Reading a Binder Interface: Seventeen Positions of Evidence on a tRNA Methyltransferase

The target is tRNA (cytosine(48)-C(5))-methyltransferase from Methanocella, an enzyme that methylates a cytosine in tRNA; the chain used here may be only one of its domains. The binder is a minibinder of 76 residues. Every structure and every outcome below is computed; nothing has been measured at the bench, so whether any of these designs binds is unknown.

Target sequence: MRALAKKYGYDEYMVARFAQFVPDLEKFLASMELPPSVYIRVNTIKIPQNALVKRLTDKGFTLRPSDLPDCLEVTAEPYSIGASAEHLLGYFYVQDKSSMVPPLALAPGPGDTVIDMAASPGGKTTHLAQLMNNEGLIVAIEKEPARMPGLRSNLGRCGVRNVTLFNMDALEIARLGTKADKILLDAPCTGEGVIARDRSRKTSRDVGDIAYCAGLQHELIDAACSALKPGGTLVYSTCSFAPEEDEAIVDYAVRKHGMKVEPIPYGSPALTAFGKVQFRPEVANARRMFPHVHGTTGFFVARLRYV

Starting design: MVEYKDLLDKEFAKELAEKLATGEMSVIEGVKAIRKKYGGDFILMTVKIKSSSNKLEIIIFNDDNKVVLYVEKPKK

In the modelled complex, the binder meets the target with one helix and one strand. Along the helix, V27, I28 and V31 lie against a greasy patch that includes the target's V139, F166 and L176. K32 hydrogen-bonds to T113, and the side chain of R35 hydrogen-bonds to T164 and to the backbone of R161 and V163. The binder's first strand and the loop before it run alongside the target strand T164 to N167, with backbone hydrogen bonds from M45 to L165 and from V47 to L165 and N167. Nearby, L44 rests on L155, and D63 forms a salt bridge with R152. Each candidate below changes the parent sequence, meaning the best design so far, and is compared with it.

1. The first candidate is V2A/I28V/M45K. V2 has no steady contact with the target. I28, on the helix, nestles among the target's V139, F166, L176 and T178, while M45, in the loop before the strand, lies on T164 and pairs through its backbone with L165. V2A/I28V/M45K seems to diminish predicted affinity, by a wide margin, and the parent sequence stands. The model offers no pose reliable enough to show new contacts. Lysine places a charge where methionine's greasy side chain lay, which may contribute, but the three mutations cannot be separated.

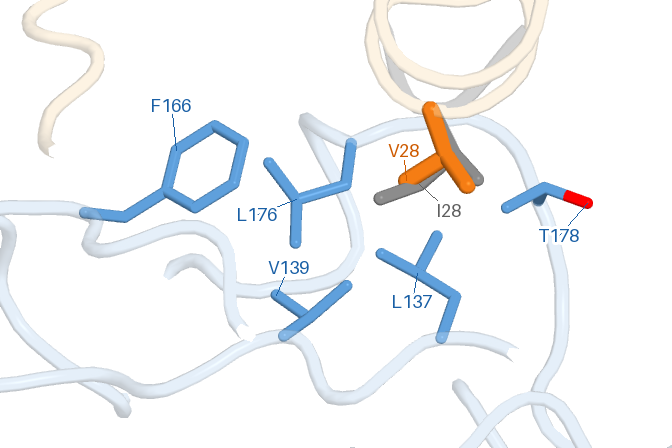
Close-up of I28V near the target's V139, F166, L176 and T178, with the old side chain in gray, the new one in orange and the target's residues in blue. Dashes in these pictures mark polar contacts in a single prediction; the text goes by what most predictions agree on, which may be fewer bonds.

2. The next candidate is R35Y/L44F/S51A. R35, on the helix, holds T164 and the backbone of R161 and V163 through hydrogen bonds. L44 lies on L155 and uses its backbone to hydrogen-bond to R152; S51, on the first strand, only grazes R175. R35Y/L44F/S51A is likely a setback, and a large one by prediction, so the parent sequence is unchanged. The new interface is not confidently placed. Losing arginine's positive charge is one possible cause, though this candidate does not isolate it.

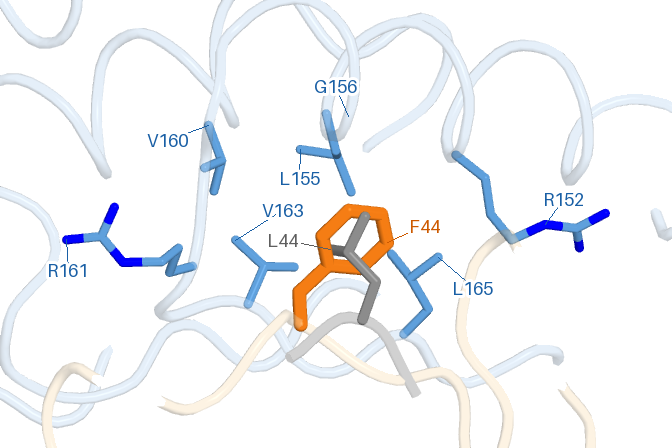
Close-up of L44F beside the target's R152, L155 and L165.

3. This candidate is L44R/K48I. L44 makes the contacts with R152 and L155 just described, and K48, on the first strand, lies along the target's N167. Let's talk about L44R/K48I. It is predicted to hurt binding to the target, clearly though not drastically, and the parent sequence is kept. No trustworthy pose shows where the new side chains settle. L44R would bring a positive charge close to R152, also positive, and that repulsion may matter; the part played by K48I remains unknown.

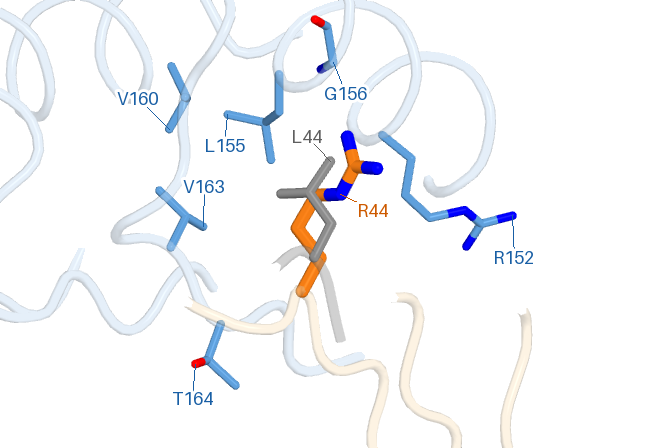
Close-up of L44R beside the target's R152, L155 and T164.

4. Here a single mutation, L56I, falls on the binder's second strand, where L56 has no steady contact with the target. L56I seems to enhance predicted affinity, and strongly, so it is carried into the parent sequence. I56 now makes slight contact with R175, and L44 gains a contact with L165. Yet V27 and I28 lose their backbone hydrogen bonds to L176, M45 leaves T164, and K75 comes near the like-charged R175. The contacts alone do not explain so large a predicted gain.

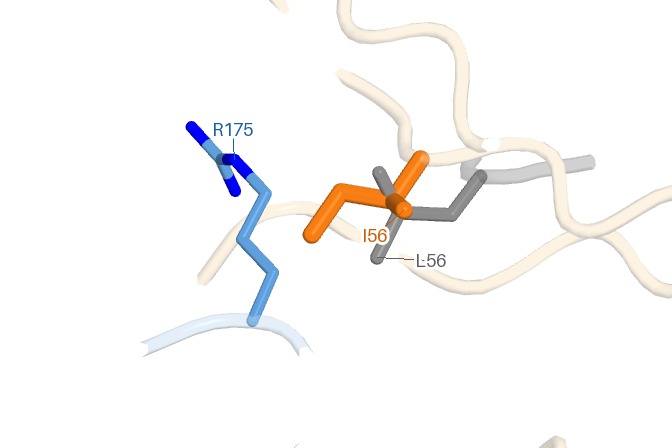
Close-up of L56I near the target's R175.

5. The candidate R35T/K48Y/I56E starts from that new parent sequence. There R35 lies against the target's N162, K48 has a slight contact with N167, and I56 grazes R175. R35T/K48Y/I56E is likely a setback, predicted to be severe, and none of it is kept. T35 finds no steady partner, while Y48 settles on N167 and E56 forms a salt bridge with R175. L44 loses L165. Threonine is shorter than arginine and uncharged, a plausible weakness, but the three effects are entangled. The new salt bridge, at any rate, does not rescue the candidate.

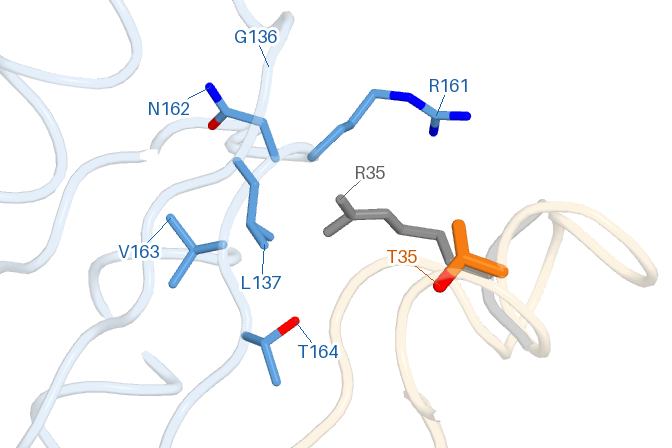
Close-up of R35T near the target's L137, R161, N162 and T164.

6. N65S is tried alone. N65 sits in a loop on the binder and lightly touches the target's R152. Let's talk about N65S. It is predicted to hurt binding to the target, and badly, so asparagine remains in the parent sequence. The model cannot place the variant with confidence. Serine is smaller and may reach R152 less well, but so slight an original contact does not account for the size of the drop.

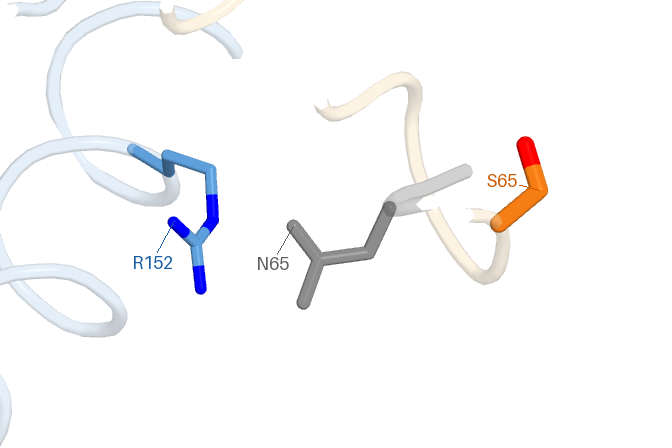
Close-up of N65S near the target's R152, with the variant laid onto the earlier design's pose.

7. The candidate S26T/R35V pairs a loop residue with a helix residue. S26, just before the helix, rests on the target's G177, and R35 lies against N162. S26T/R35V seems to diminish predicted affinity sharply, and the parent sequence is retained. Its contacts cannot be read reliably. Threonine keeps serine's hydroxyl, whereas valine gives up arginine's charge and length, so R35V is the more drastic change chemically; even so, the pair does not show which mutation is responsible.

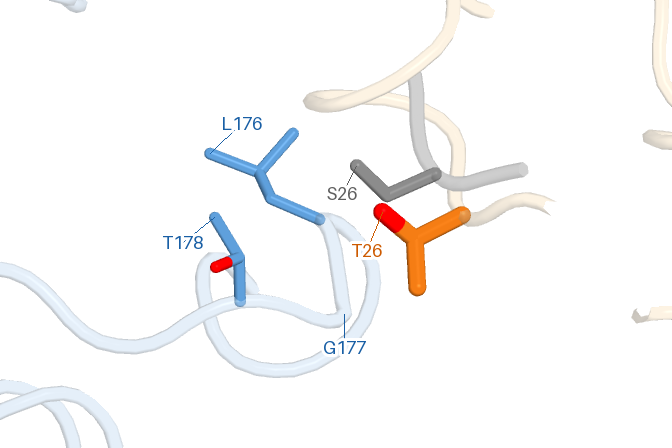
Close-up of S26T near the target's L176, G177 and T178.

8. I28Q changes one residue at the heart of the helix's greasy face. I28 packs against the target's V139, L176 and T178. I28Q is likely a setback, with a large predicted loss, and isoleucine stays in the parent sequence. No dependable pose emerges for Q28. Because the mutation stands alone, the inference is fairly direct: a polar side chain probably suits this greasy surface poorly.

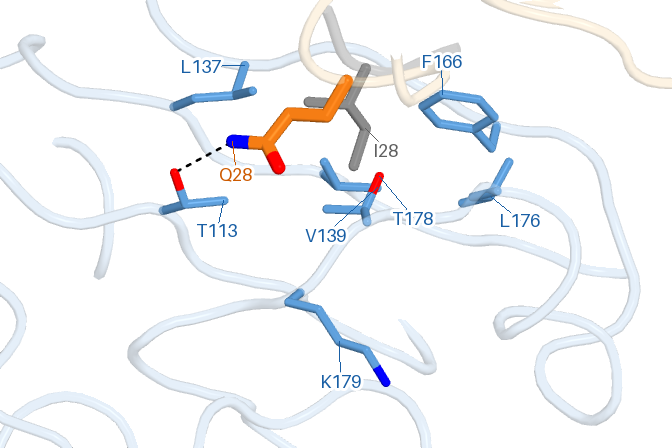
Close-up of I28Q near the target's V139, F166, L176 and T178.

9. The candidate T46W/I49N alters two residues of the first strand. T46 packs on the target's L165, and I49 lies against F166 and R175. Let's talk about T46W/I49N. It is predicted to hurt binding to the target, by a large amount, and the parent sequence does not change. The placement of the variant is too uncertain to interpret. Tryptophan adds much bulk at 46, and asparagine puts a polar group against F166; either could be to blame.

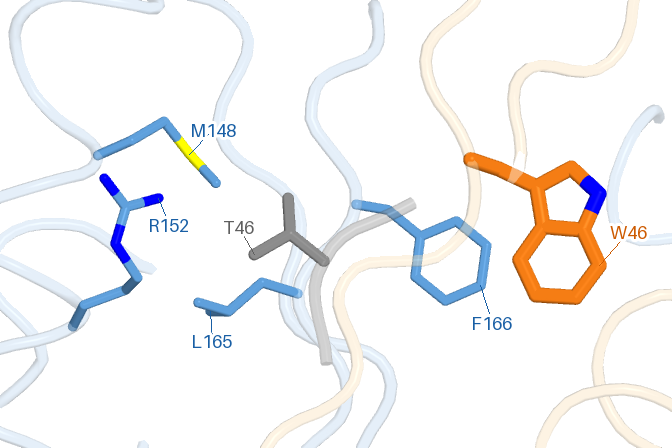
Close-up of T46W near the target's M148, R152 and L165, with the variant laid onto the earlier design's pose.

10. V31A trims a helix residue that packs on the target's T164. V31A seems to diminish predicted affinity, again heavily, and valine remains in the parent sequence. A31 still reaches T164 and adds L137, while V27 gains M168 and T178, and the backbone of A21 hydrogen-bonds to R175. Against this, S26 leaves G177, I28 leaves L176, and K32 loses its hydrogen bond to T113. Alanine's smaller side chain probably fills the site less well, letting neighbouring contacts shift.

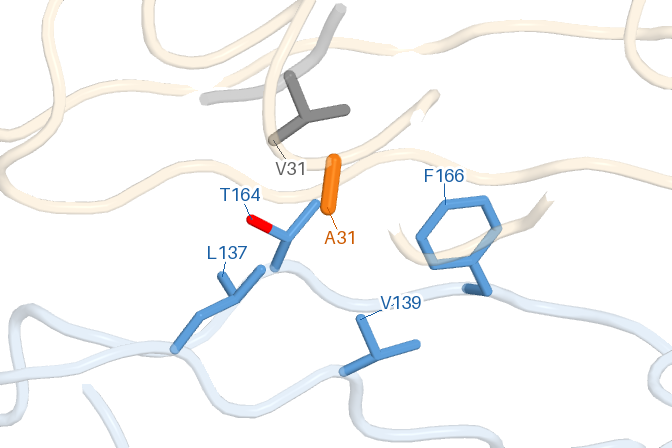
Close-up of V31A near the target's L137, V139, T164 and F166.

11. R35L tests the helix position alone. In the parent sequence, R35 packs on the target's N162. R35L is likely a setback, predicted to be large, and arginine is kept. L35 only skims L137 and T164. M45 gains T164 and K75 moves away from R175, but L44 loses L165 and S51 loses its hydrogen bond to R175. Leucine has the bulk to fill space but no charge, which suggests that grease alone is a poor substitute for arginine here.

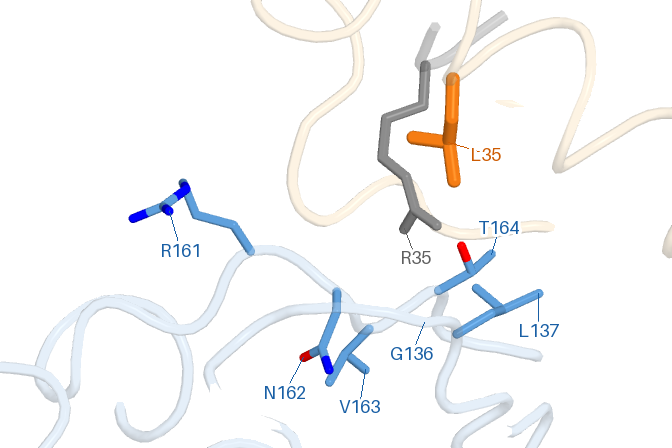
Close-up of R35L near the target's L137, R161, N162 and T164.

12. V47F enlarges a residue in the middle of the first strand. V47 packs on the target's F166 and pairs through its backbone with L165 and N167. Let's talk about V47F. It is predicted to hurt binding to the target, and strongly, so valine stays. Curiously, F47 keeps all these contacts and adds T164, and I28 regains its backbone hydrogen bond to L176. S51 does lose its hydrogen bond to R175. The added bulk may be unwelcome, but the contacts do not demonstrate it.

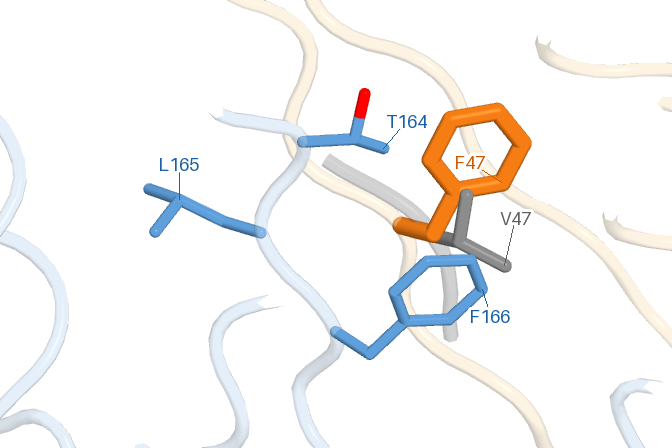
Close-up of V47F near the target's T164, L165 and F166.

13. The candidate I28M/I43R/K48E changes the helix, the loop and the strand together. I28 packs on the target's V139, L176 and T178, I43 lies on R161, and K48 lightly meets N167. I28M/I43R/K48E seems to diminish predicted affinity greatly, and the parent sequence is left as it was. The model settles on no convincing arrangement. One likely problem is I43R, which would set a positive charge near the target's own R161, though the other two mutations may weigh just as much.

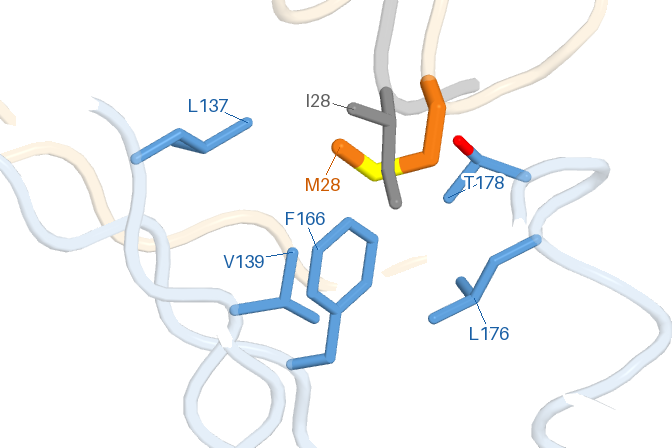
Close-up of I28M near the target's V139, F166, L176 and T178.

14. K48Y is now made by itself. K48, on the first strand, has only a light contact with the target's N167. K48Y is likely a setback, with a large predicted loss, and lysine is retained. Y48 packs more fully on N167, I28 gains a backbone hydrogen bond to L176, and K75 no longer crowds R175. All of this looks favourable, so the contacts do not explain the result. It is a useful warning that more contact need not mean stronger predicted binding.

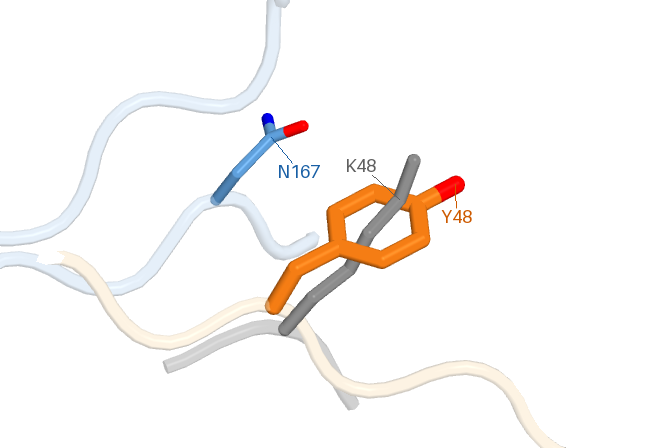
Close-up of K48Y near the target's N167.

15. The candidate I49V/K75L joins a strand residue to one near the binder's C-terminus. I49 packs on the target's F166 and R175, while K75 sits close to R175, positive beside positive. Let's talk about I49V/K75L. It is predicted to help binding to the target, by a clear margin, and both mutations enter the parent sequence. V49 pairs through its backbone with N167 and packs on M168, L75 touches R175 lightly, and I56 now packs on R175. V27 regains its backbone hydrogen bond to L176, although L44 loses L165. Removing the like charge at 75 probably helps, but I49V may deserve part of the credit.

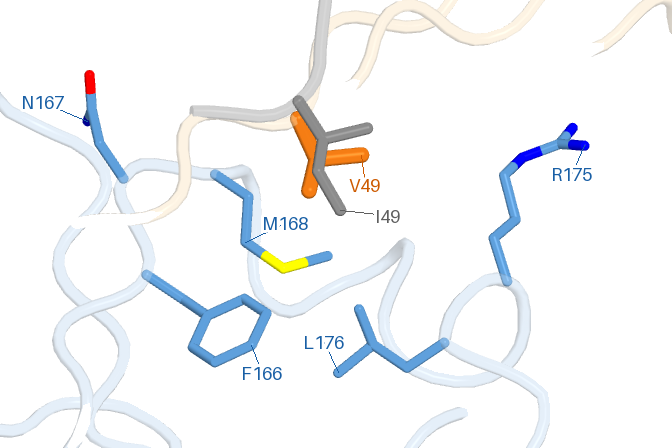
Close-up of I49V near the target's F166, N167, M168 and R175.

16. The candidate S26T/R35K/S53K builds on that parent sequence. S26 packs on the target's G177 and hydrogen-bonds to T178; R35 packs on N162 and its side chain hydrogen-bonds to the backbone of R161; S53, in a loop, has no steady contact. S26T/R35K/S53K seems to enhance predicted affinity plainly, and all three mutations are carried forward. T26 keeps both of serine's contacts, K35 shifts to L137, and K53 still touches nothing steadily. V27 loses its backbone hydrogen bond to L176. Lysine preserves the positive charge at 35, which may be why this replacement is tolerated, but the gain cannot be assigned to any one mutation.

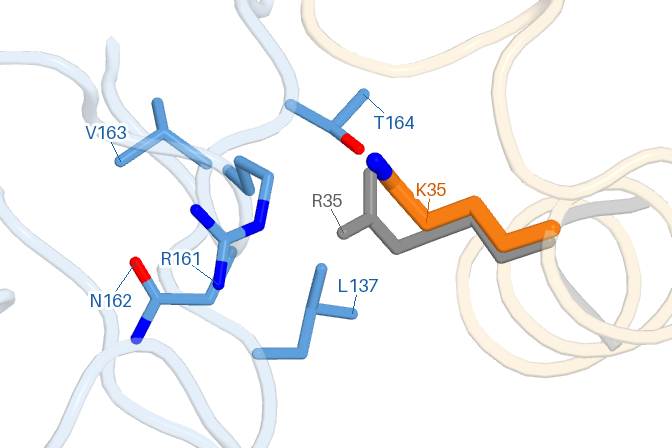
Close-up of R35K near the target's L137, R161, N162 and T164.

17. The candidate K32Y/V47M/V49S touches both halves of the interface. K32 hydrogen-bonds to the target's T113 and packs on L137, V47 packs on F166 and pairs with L165 and N167, and V49 packs on F166 and M168 while pairing with N167. K32Y/V47M/V49S is likely a setback, and a large one by prediction, so the parent sequence holds. The model gives no firm pose. Serine at 49 would remove greasy surface facing F166 and M168, a plausible cost, though not one this combination can isolate.

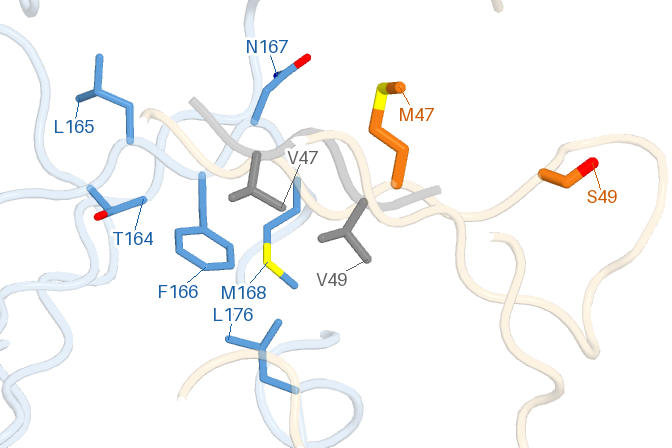
Close-up of V47M and V49S near the target's L165, F166, N167 and M168, with the variant laid onto the earlier design's pose.

The best design overall is therefore the parent sequence reached with S26T/R35K/S53K. It differs from the start by S26T, R35K, I49V, S53K, L56I and K75L, and its predicted affinity is far better than that of the starting design.

Final design: MVEYKDLLDKEFAKELAEKLATGEMTVIEGVKAIKKKYGGDFILMTVKVKSSKNKIEIIIFNDDNKVVLYVEKPLK

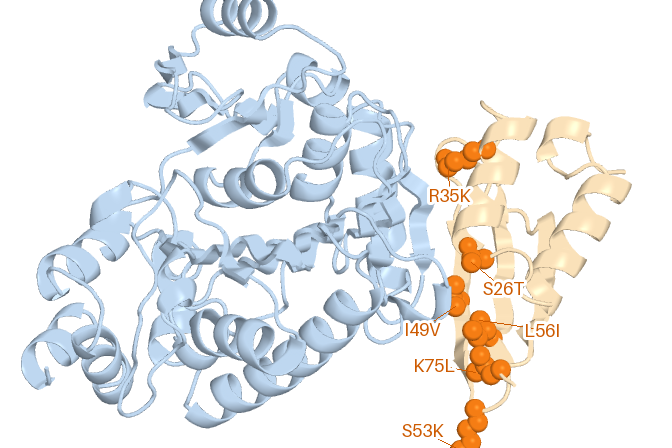
The whole final complex, with the target in pale blue, the binder in pale orange and the side chains that differ from the start shown as orange spheres.

What does this target want from a binder? The predictions favor a greasy helix face against L137, V139, F166 and L176. Position 28 should stay isoleucine: glutamine fails alone, and valine and methionine fail in combinations. Position 31 wants valine's bulk rather than alanine's. At 35 the predictions favor a positive charge; leucine fails alone, tyrosine, threonine and valine fail in company, and lysine appears in a successful combination. K32, with its link to T113, is best left in place, though its only replacement came with other changes.

Along the strand, the backbone pairing with L165 and N167 is worth preserving. Valine suits position 47, where phenylalanine fails alone despite keeping its contacts. Position 49 appears to want a compact greasy side chain, since valine sits in a winning pair while asparagine and serine sit in losing groups. Lysine is the safest choice at 48, for reasons the contacts do not reveal. In the loop before the strand, I43, L44 and M45 are better kept greasy, with the caution that each was changed only alongside other residues.

Finally, the target's arginines call for care. Near R152, N65 should stay, and a positive charge at 44 is suspect. Near R175, isoleucine at 56 is strongly favored over leucine, and leucine at 75 looks better than lysine. An acidic residue at 56 can pair with R175, yet the one candidate that had it fared badly in a mixed set. The predictions favor fitting this surface closely over simply adding contacts.